The binder covers a run of strands on a DUF1806 family protein from Paenibacillus, along with the neighbouring loops and both ends of the chain. This surface mixes hydrophobic patches with charged side chains.

Target sequence: MKPLQKIDKKAVGLALETYQGQKAYIHAEVIPGGFLRNISVQIIQTYIAGDGPYRIALRTENEGWIRMENLTDYEIDEQGRLLIAGHDDQGRIMTAFELSLKPFLFGEEV

Starting nanobody: QVQLQESGGGLVQPGGSLRLSCAASGTLYGGGPRGWYRQAPGKERELVASIAISRLRDYAESVEGRFTISRDNVKNTLYLQMNSLKPEDTAMYYCRDFDSDSWGQGTQVTVSS

All structures and outcomes are computed rather than measured, with each change in binding reflecting how a structure prediction rates that variant's interface. Numbering runs sequentially along each chain, without an antibody scheme. Swapped residues belong to the binder, and their contact partners to the target. Each trial is compared with the parent sequence, the best design so far.

## Positions 55 and 56

In CDR2, R55 pairs with target E108 and L56 rests on L4, L83, I84 and A85. How would R55→G/L56→Q change the interaction?

It is predicted to weaken it, and no reliable pose emerges. Polar glutamine may suit that hydrophobic patch poorly, though the two swaps are not separated.

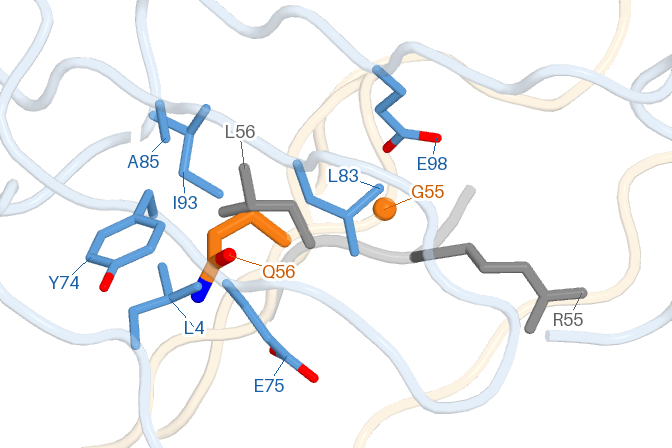
R55→G/L56→Q overlaid on the parent's pose near target L4, L83 and A85, with old side chains gray, new ones orange and target residues blue. Dashes in these pictures mark polar contacts in a single prediction; the discussion ignores those that don't recur across predictions.

## Position 54

S54 hydrogen-bonds to target E98. Does S54→K compromise binding?

Yes, predicted binding suffers, and the binder cannot be placed with confidence. Lysine may be too long for this site.

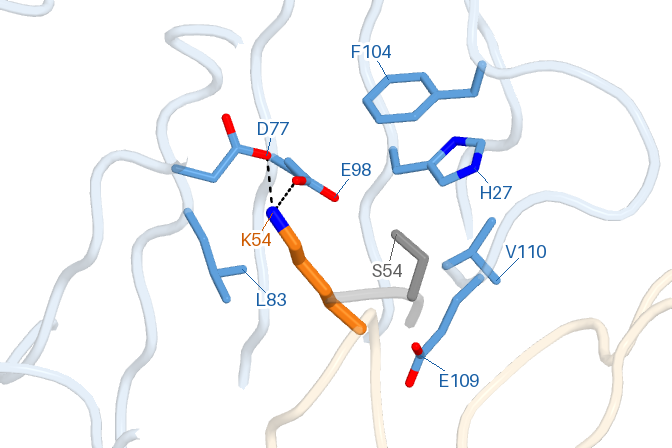
S54→K near target L83, E98 and F104.

## Positions 33 and 53

P33 in CDR1 touches target E29, I31 and I93, while I53 in CDR2 touches H27, E29 and R37. Suppose P33→I/I53→R were introduced: what would happen to binding?

It would likely improve, so both swaps are kept. I33 adds a backbone hydrogen bond to E29, plausibly through the amide hydrogen that proline lacks. R53 still meets H27 and the like-charged R37, and its own contribution is unclear.

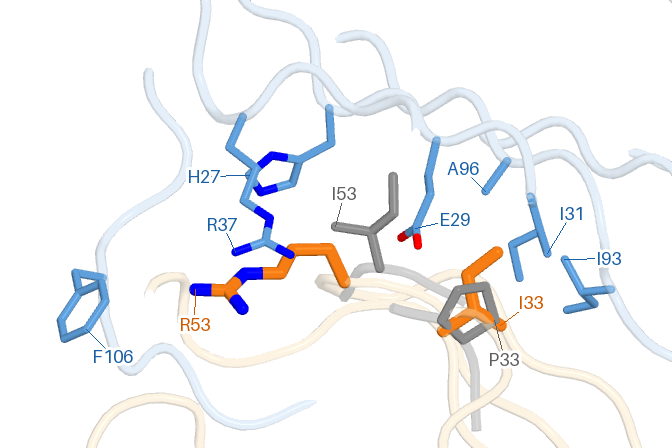
P33→I/I53→R beside target H27, E29, I31 and R37.

## Positions 57 and 58

In CDR2, R57 touches target M1, while D58 touches L4 and hydrogen-bonds to H87. How would R57→L/D58→N change the interaction?

It is predicted to weaken it greatly. Losing either charge could matter, but there is no dependable pose to tell which.

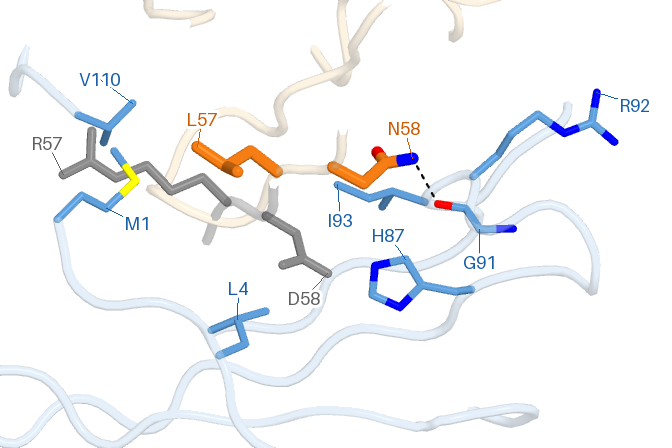
R57→L/D58→N near target M1, L4 and H87.

## Position 96

R96 in CDR3 lies close to another positive residue, target R92. Does R96→Q compromise binding?

No, it strengthens predicted binding and joins the parent sequence. Q96 hydrogen-bonds to R92, probably turning a repulsion into an attraction. Binder Y37 and S50 also gain hydrogen bonds, to target Q90 and the I93 backbone.

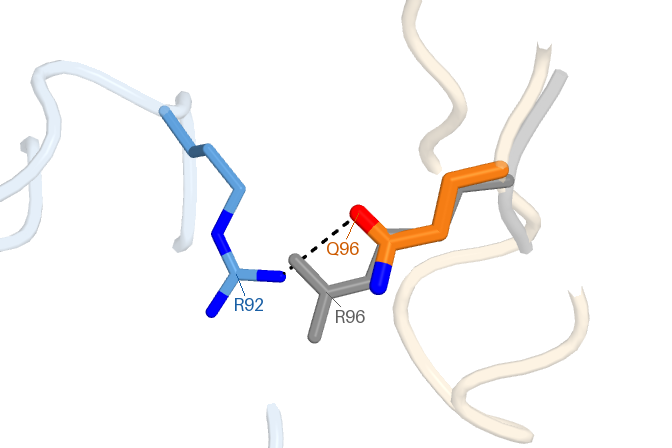
R96→Q beside target R92.

## Position 58

Besides contacting target L4 and H87, D58 sits near the acidic D73. Suppose D58→S were introduced: what would happen?

Binding would probably weaken. Serine keeps the H87 bond and touches I93 but loses L4. Aspartate's fit seems to outweigh any repulsion from D73.

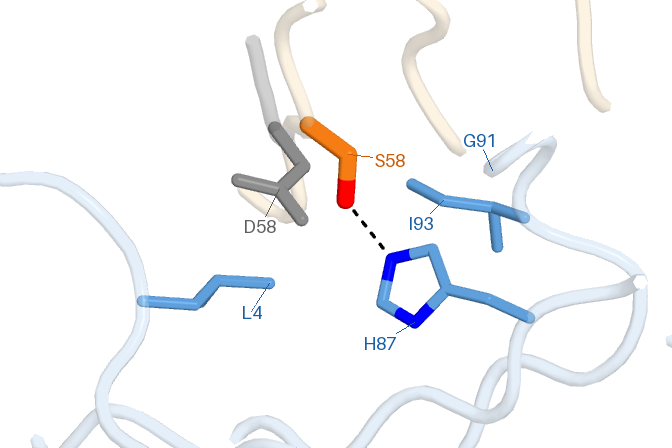
D58→S among target L4, H87 and I93.

## Positions 30 and 58

G30 in CDR1 has no steady partner, while D58 meets target L4 and H87. How would G30→N/D58→S change the interaction?

It would likely weaken it. N30 finds no partner either, and S58 again loses L4, which may account for the decline.

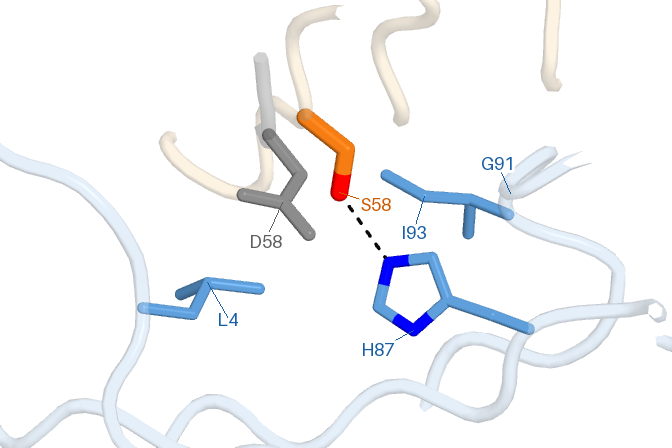
The D58→S swap near target L4, H87 and I93.

## Positions 55 and 56 again

R55 now forms salt bridges with target D77 and E78, close to the positive R81. L56 lies on the hydrophobic patch around L83. Does R55→G/L56→M compromise binding?

It doesn't; predicted binding improves, and both swaps carry forward. G55 only grazes V110, M56 covers L4, L83, I84, A85 and A96, and binder S54 gains a backbone hydrogen bond to R81. Since G55 fares worse alongside glutamine, albeit in an earlier parent, a hydrophobic residue at 56 appears important.

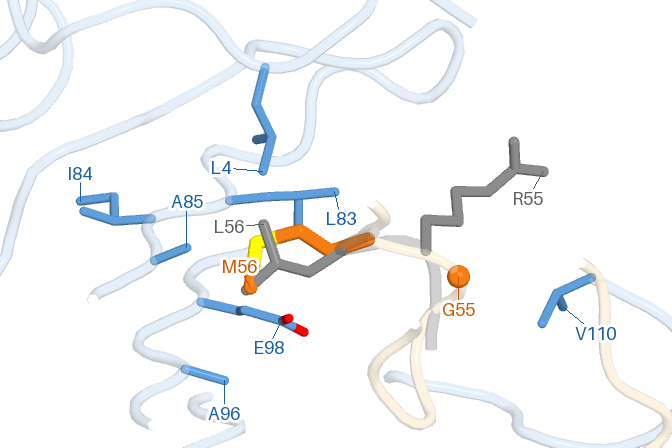
R55→G/L56→M against target L4, L83, A85 and V110.

## Positions 98 and 99

In CDR3, F98 rests on target I31, R92 and M94, while D99 touches I31 and hydrogen-bonds to the G33 backbone. Suppose F98→E/D99→Q were introduced: what would follow?

Binding would probably weaken sharply. The new glutamate forms a salt bridge with R92 but loses M94, and Q99 bonds to E29. These polar contacts seem a poor exchange for aromatic packing.

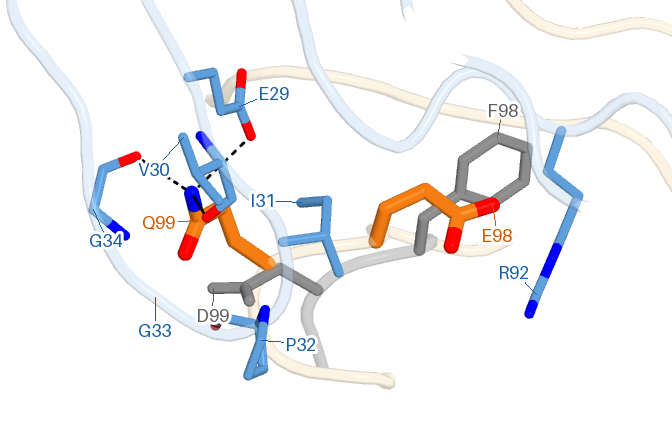
F98→E/D99→Q near target E29, I31, G33 and R92.

## Positions 30 and 98

G30 now brushes target R37, and F98 sits against I31, R92 and M94. How would G30→N/F98→E change the interaction?

It is expected to weaken it severely, leaving no trustworthy pose. Loss of the aromatic ring is again the likely cause.

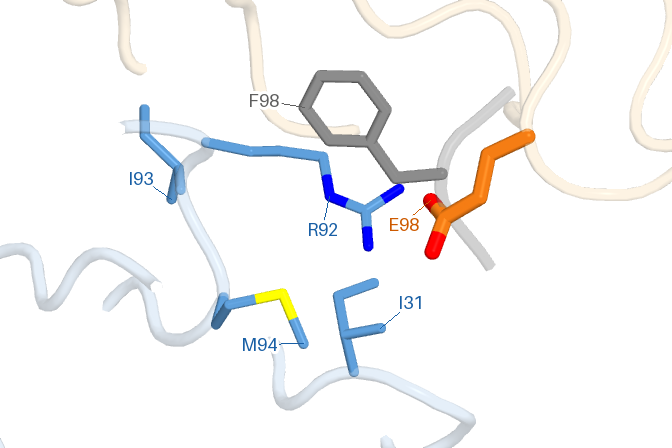
The F98→E swap beside target I31, R92 and M94.

## Positions 30 and 99

G30 skims target R37, and D99 contacts I31 and G33. Does G30→N/D99→Q compromise binding?

Yes, in the prediction it does. N30 makes no lasting contact, while Q99 bonds to E29 and the backbone of V30, G33 and G34. Losses elsewhere may offset this: binder I33 leaves target M94, and binder Y37 trades its Q90 bond for one to R92.

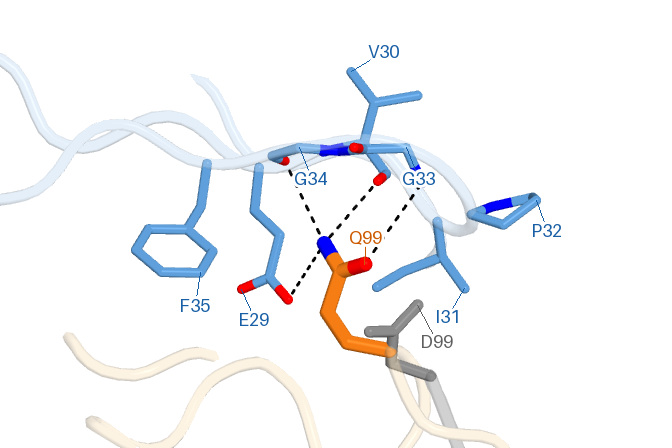
The D99→Q swap near target E29, V30, G33 and G34.

## Positions 58 and 99

D58 meets target L4, H87 and I93, and D99 meets I31 and G33. Suppose D58→S/D99→Q were introduced: how would binding fare?

It would probably weaken. S58 retains only H87. Q99 again makes several hydrogen bonds, with the same losses at binder I33 and Y37, suggesting that local gains can unsettle the wider fit.

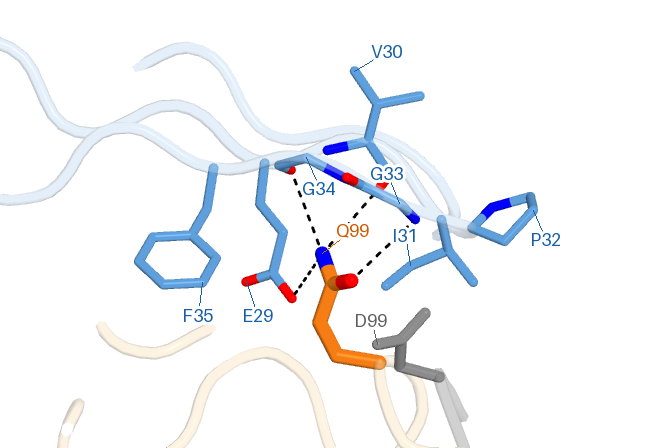
The D99→Q swap beside target E29, I31, G34 and F35.

## Positions 28 and 30

In CDR1, L28 has no steady contact and G30 just reaches target R37. How would L28→G/G30→N change the interaction?

It is predicted to strengthen it, and both swaps enter the parent sequence. N30 now lies against F35 and makes a backbone hydrogen bond to R37. G28 has no regular partner, but its flexibility may let N30 reach contacts unseen in earlier trials.

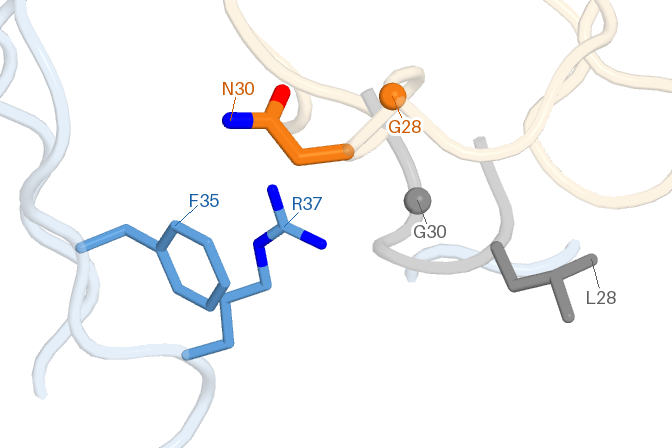
L28→G/G30→N near target F35 and R37, with the old binder overlaid on the new pose.

## Position 33

I33 bonds through its backbone to target E29 and nestles against I31, I93 and M94. Does I33→F compromise binding?

Yes, modelled binding declines, although F33 keeps those contacts and adds T95 and A96. The contacts do not explain this; the ring may be too bulky.

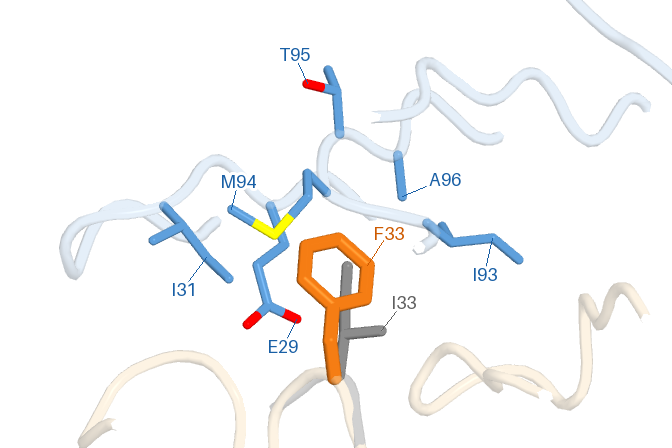
I33→F among target I31, I93, M94, T95 and A96.

## Positions 33 and 53 again

I33 occupies that same site, and R53 leans on target R37 and F106. Suppose I33→L/R53→S were introduced: what would happen?

Binding would likely weaken. L33 keeps the same partners, and S53 hydrogen-bonds to H27, E29 and R37. However, the F106 contact disappears and binder N30 loses F35 and R37, which may cost more than the new bonds return.

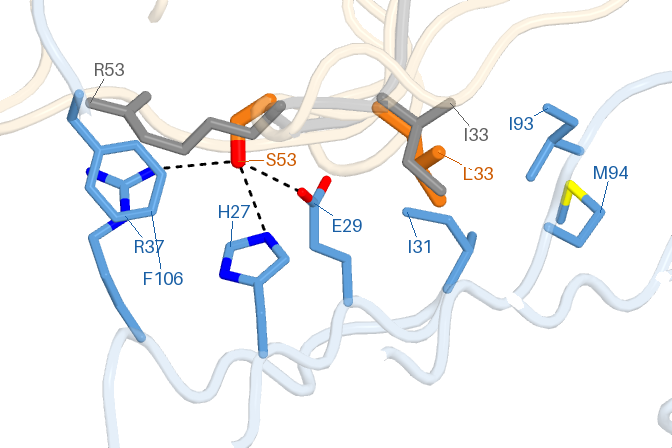
I33→L/R53→S near target H27, E29, R37 and F106.

## Positions 51 and 58

I51 in CDR2 grazes target V110, while D58 contacts L4, H87 and I93. How would I51→T/D58→I change the interaction?

It is predicted to weaken it greatly. T51 scarcely reaches I93, and I58 touches L4, H87, G91 and I93 without a hydrogen bond. That missing bond may matter, or threonine may disturb the binder's own packing.

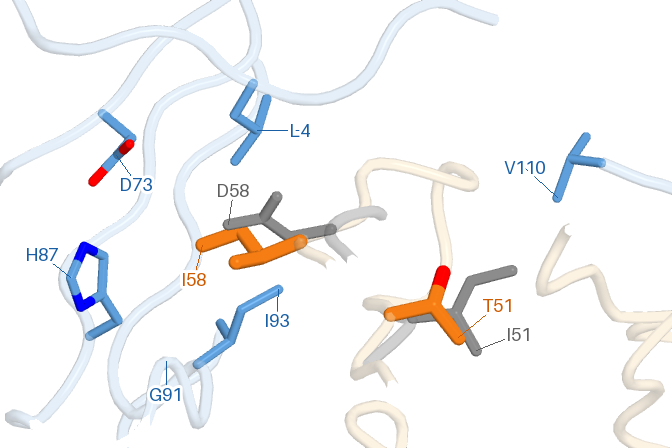
I51→T/D58→I near target L4, H87, I93 and V110.

## Positions 98 and 99 again

F98 covers target I31, R92 and M94, and D99 bonds to G33. Does F98→D/D99→Q compromise binding?

Yes, predicted binding falls steeply and the pose becomes uncertain. Like glutamate, aspartate probably cannot replace the ring's broad hydrophobic surface.

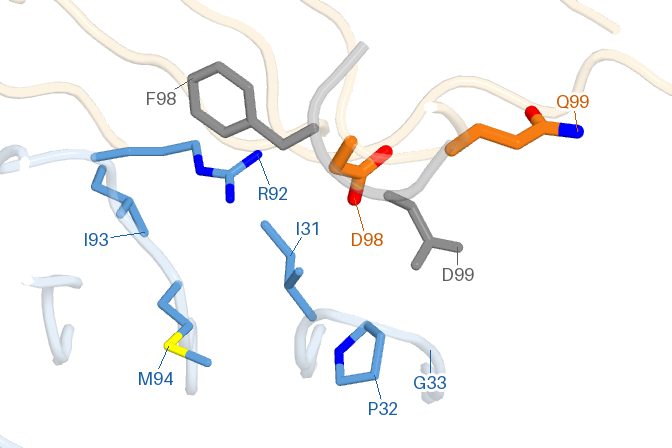
F98→D/D99→Q beside target I31, G33, R92 and M94.

## Positions 54 and 99

S54 bonds to target R81 and E98 and touches F104, while D99 bonds to G33. Suppose S54→D/D99→P were introduced: what would happen?

Binding would probably be far weaker, and no reliable pose is found. Aspartate could repel target E98, while proline cannot make the side-chain bond to G33 and may distort CDR3.

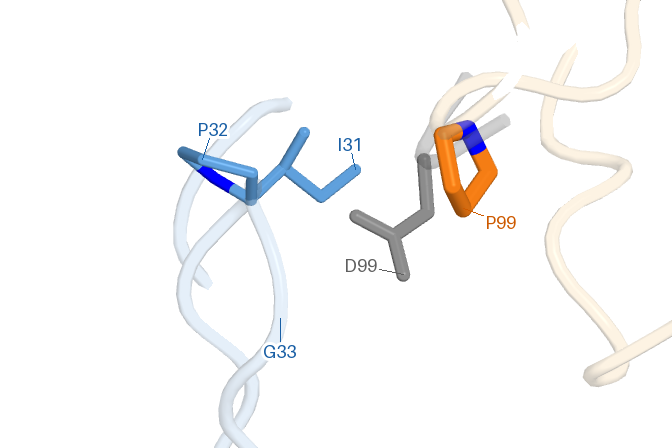
The D99→P swap overlaid on the parent's pose near target I31, P32 and G33.

## Which design comes out best?

The best carries L28→G/G30→N/P33→I/I53→R/R55→G/L56→M/R96→Q. It is predicted to bind far better than the start, with a confidently modelled interface.

Its sequence: QVQLQESGGGLVQPGGSLRLSCAASGTGYNGGIRGWYRQAPGKERELVASIARSGMRDYAESVEGRFTISRDNVKNTLYLQMNSLKPEDTAMYYCQDFDSDSWGQGTQVTVSS

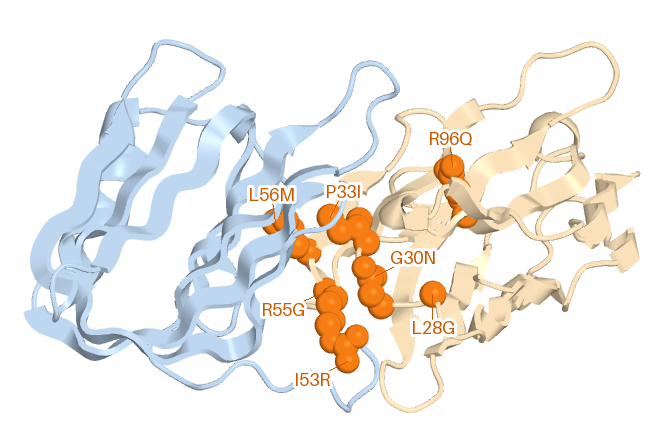
The final complex, with the target pale blue, the binder pale orange and side chains that differ from the start as orange spheres.

## What does this target want from a binder?

The predictions favor three hydrophobic anchors: isoleucine at binder position 33 against target I31, I93 and M94; methionine at 56 on the patch around L4 and L83; and phenylalanine at 98 across I31, R92 and M94.

Around these, they favor a small serine at 54 for target E98, aspartate at 58 for H87, neutral glutamine at 96 for R92, and aspartate at 99 for the G33 backbone. Asparagine at 30 appears useful when paired with glycine at 28. Binder R53 and G55 arrive with other swaps, so their separate value is unknown.

The changes to avoid, several seen only in pairs, are acids at 98, charge at 54, a polar residue at 56, an aromatic ring at 33, and replacing the aspartate at 58 or 99. Extra contacts alone do not ensure better predicted binding, particularly when established ones are lost elsewhere.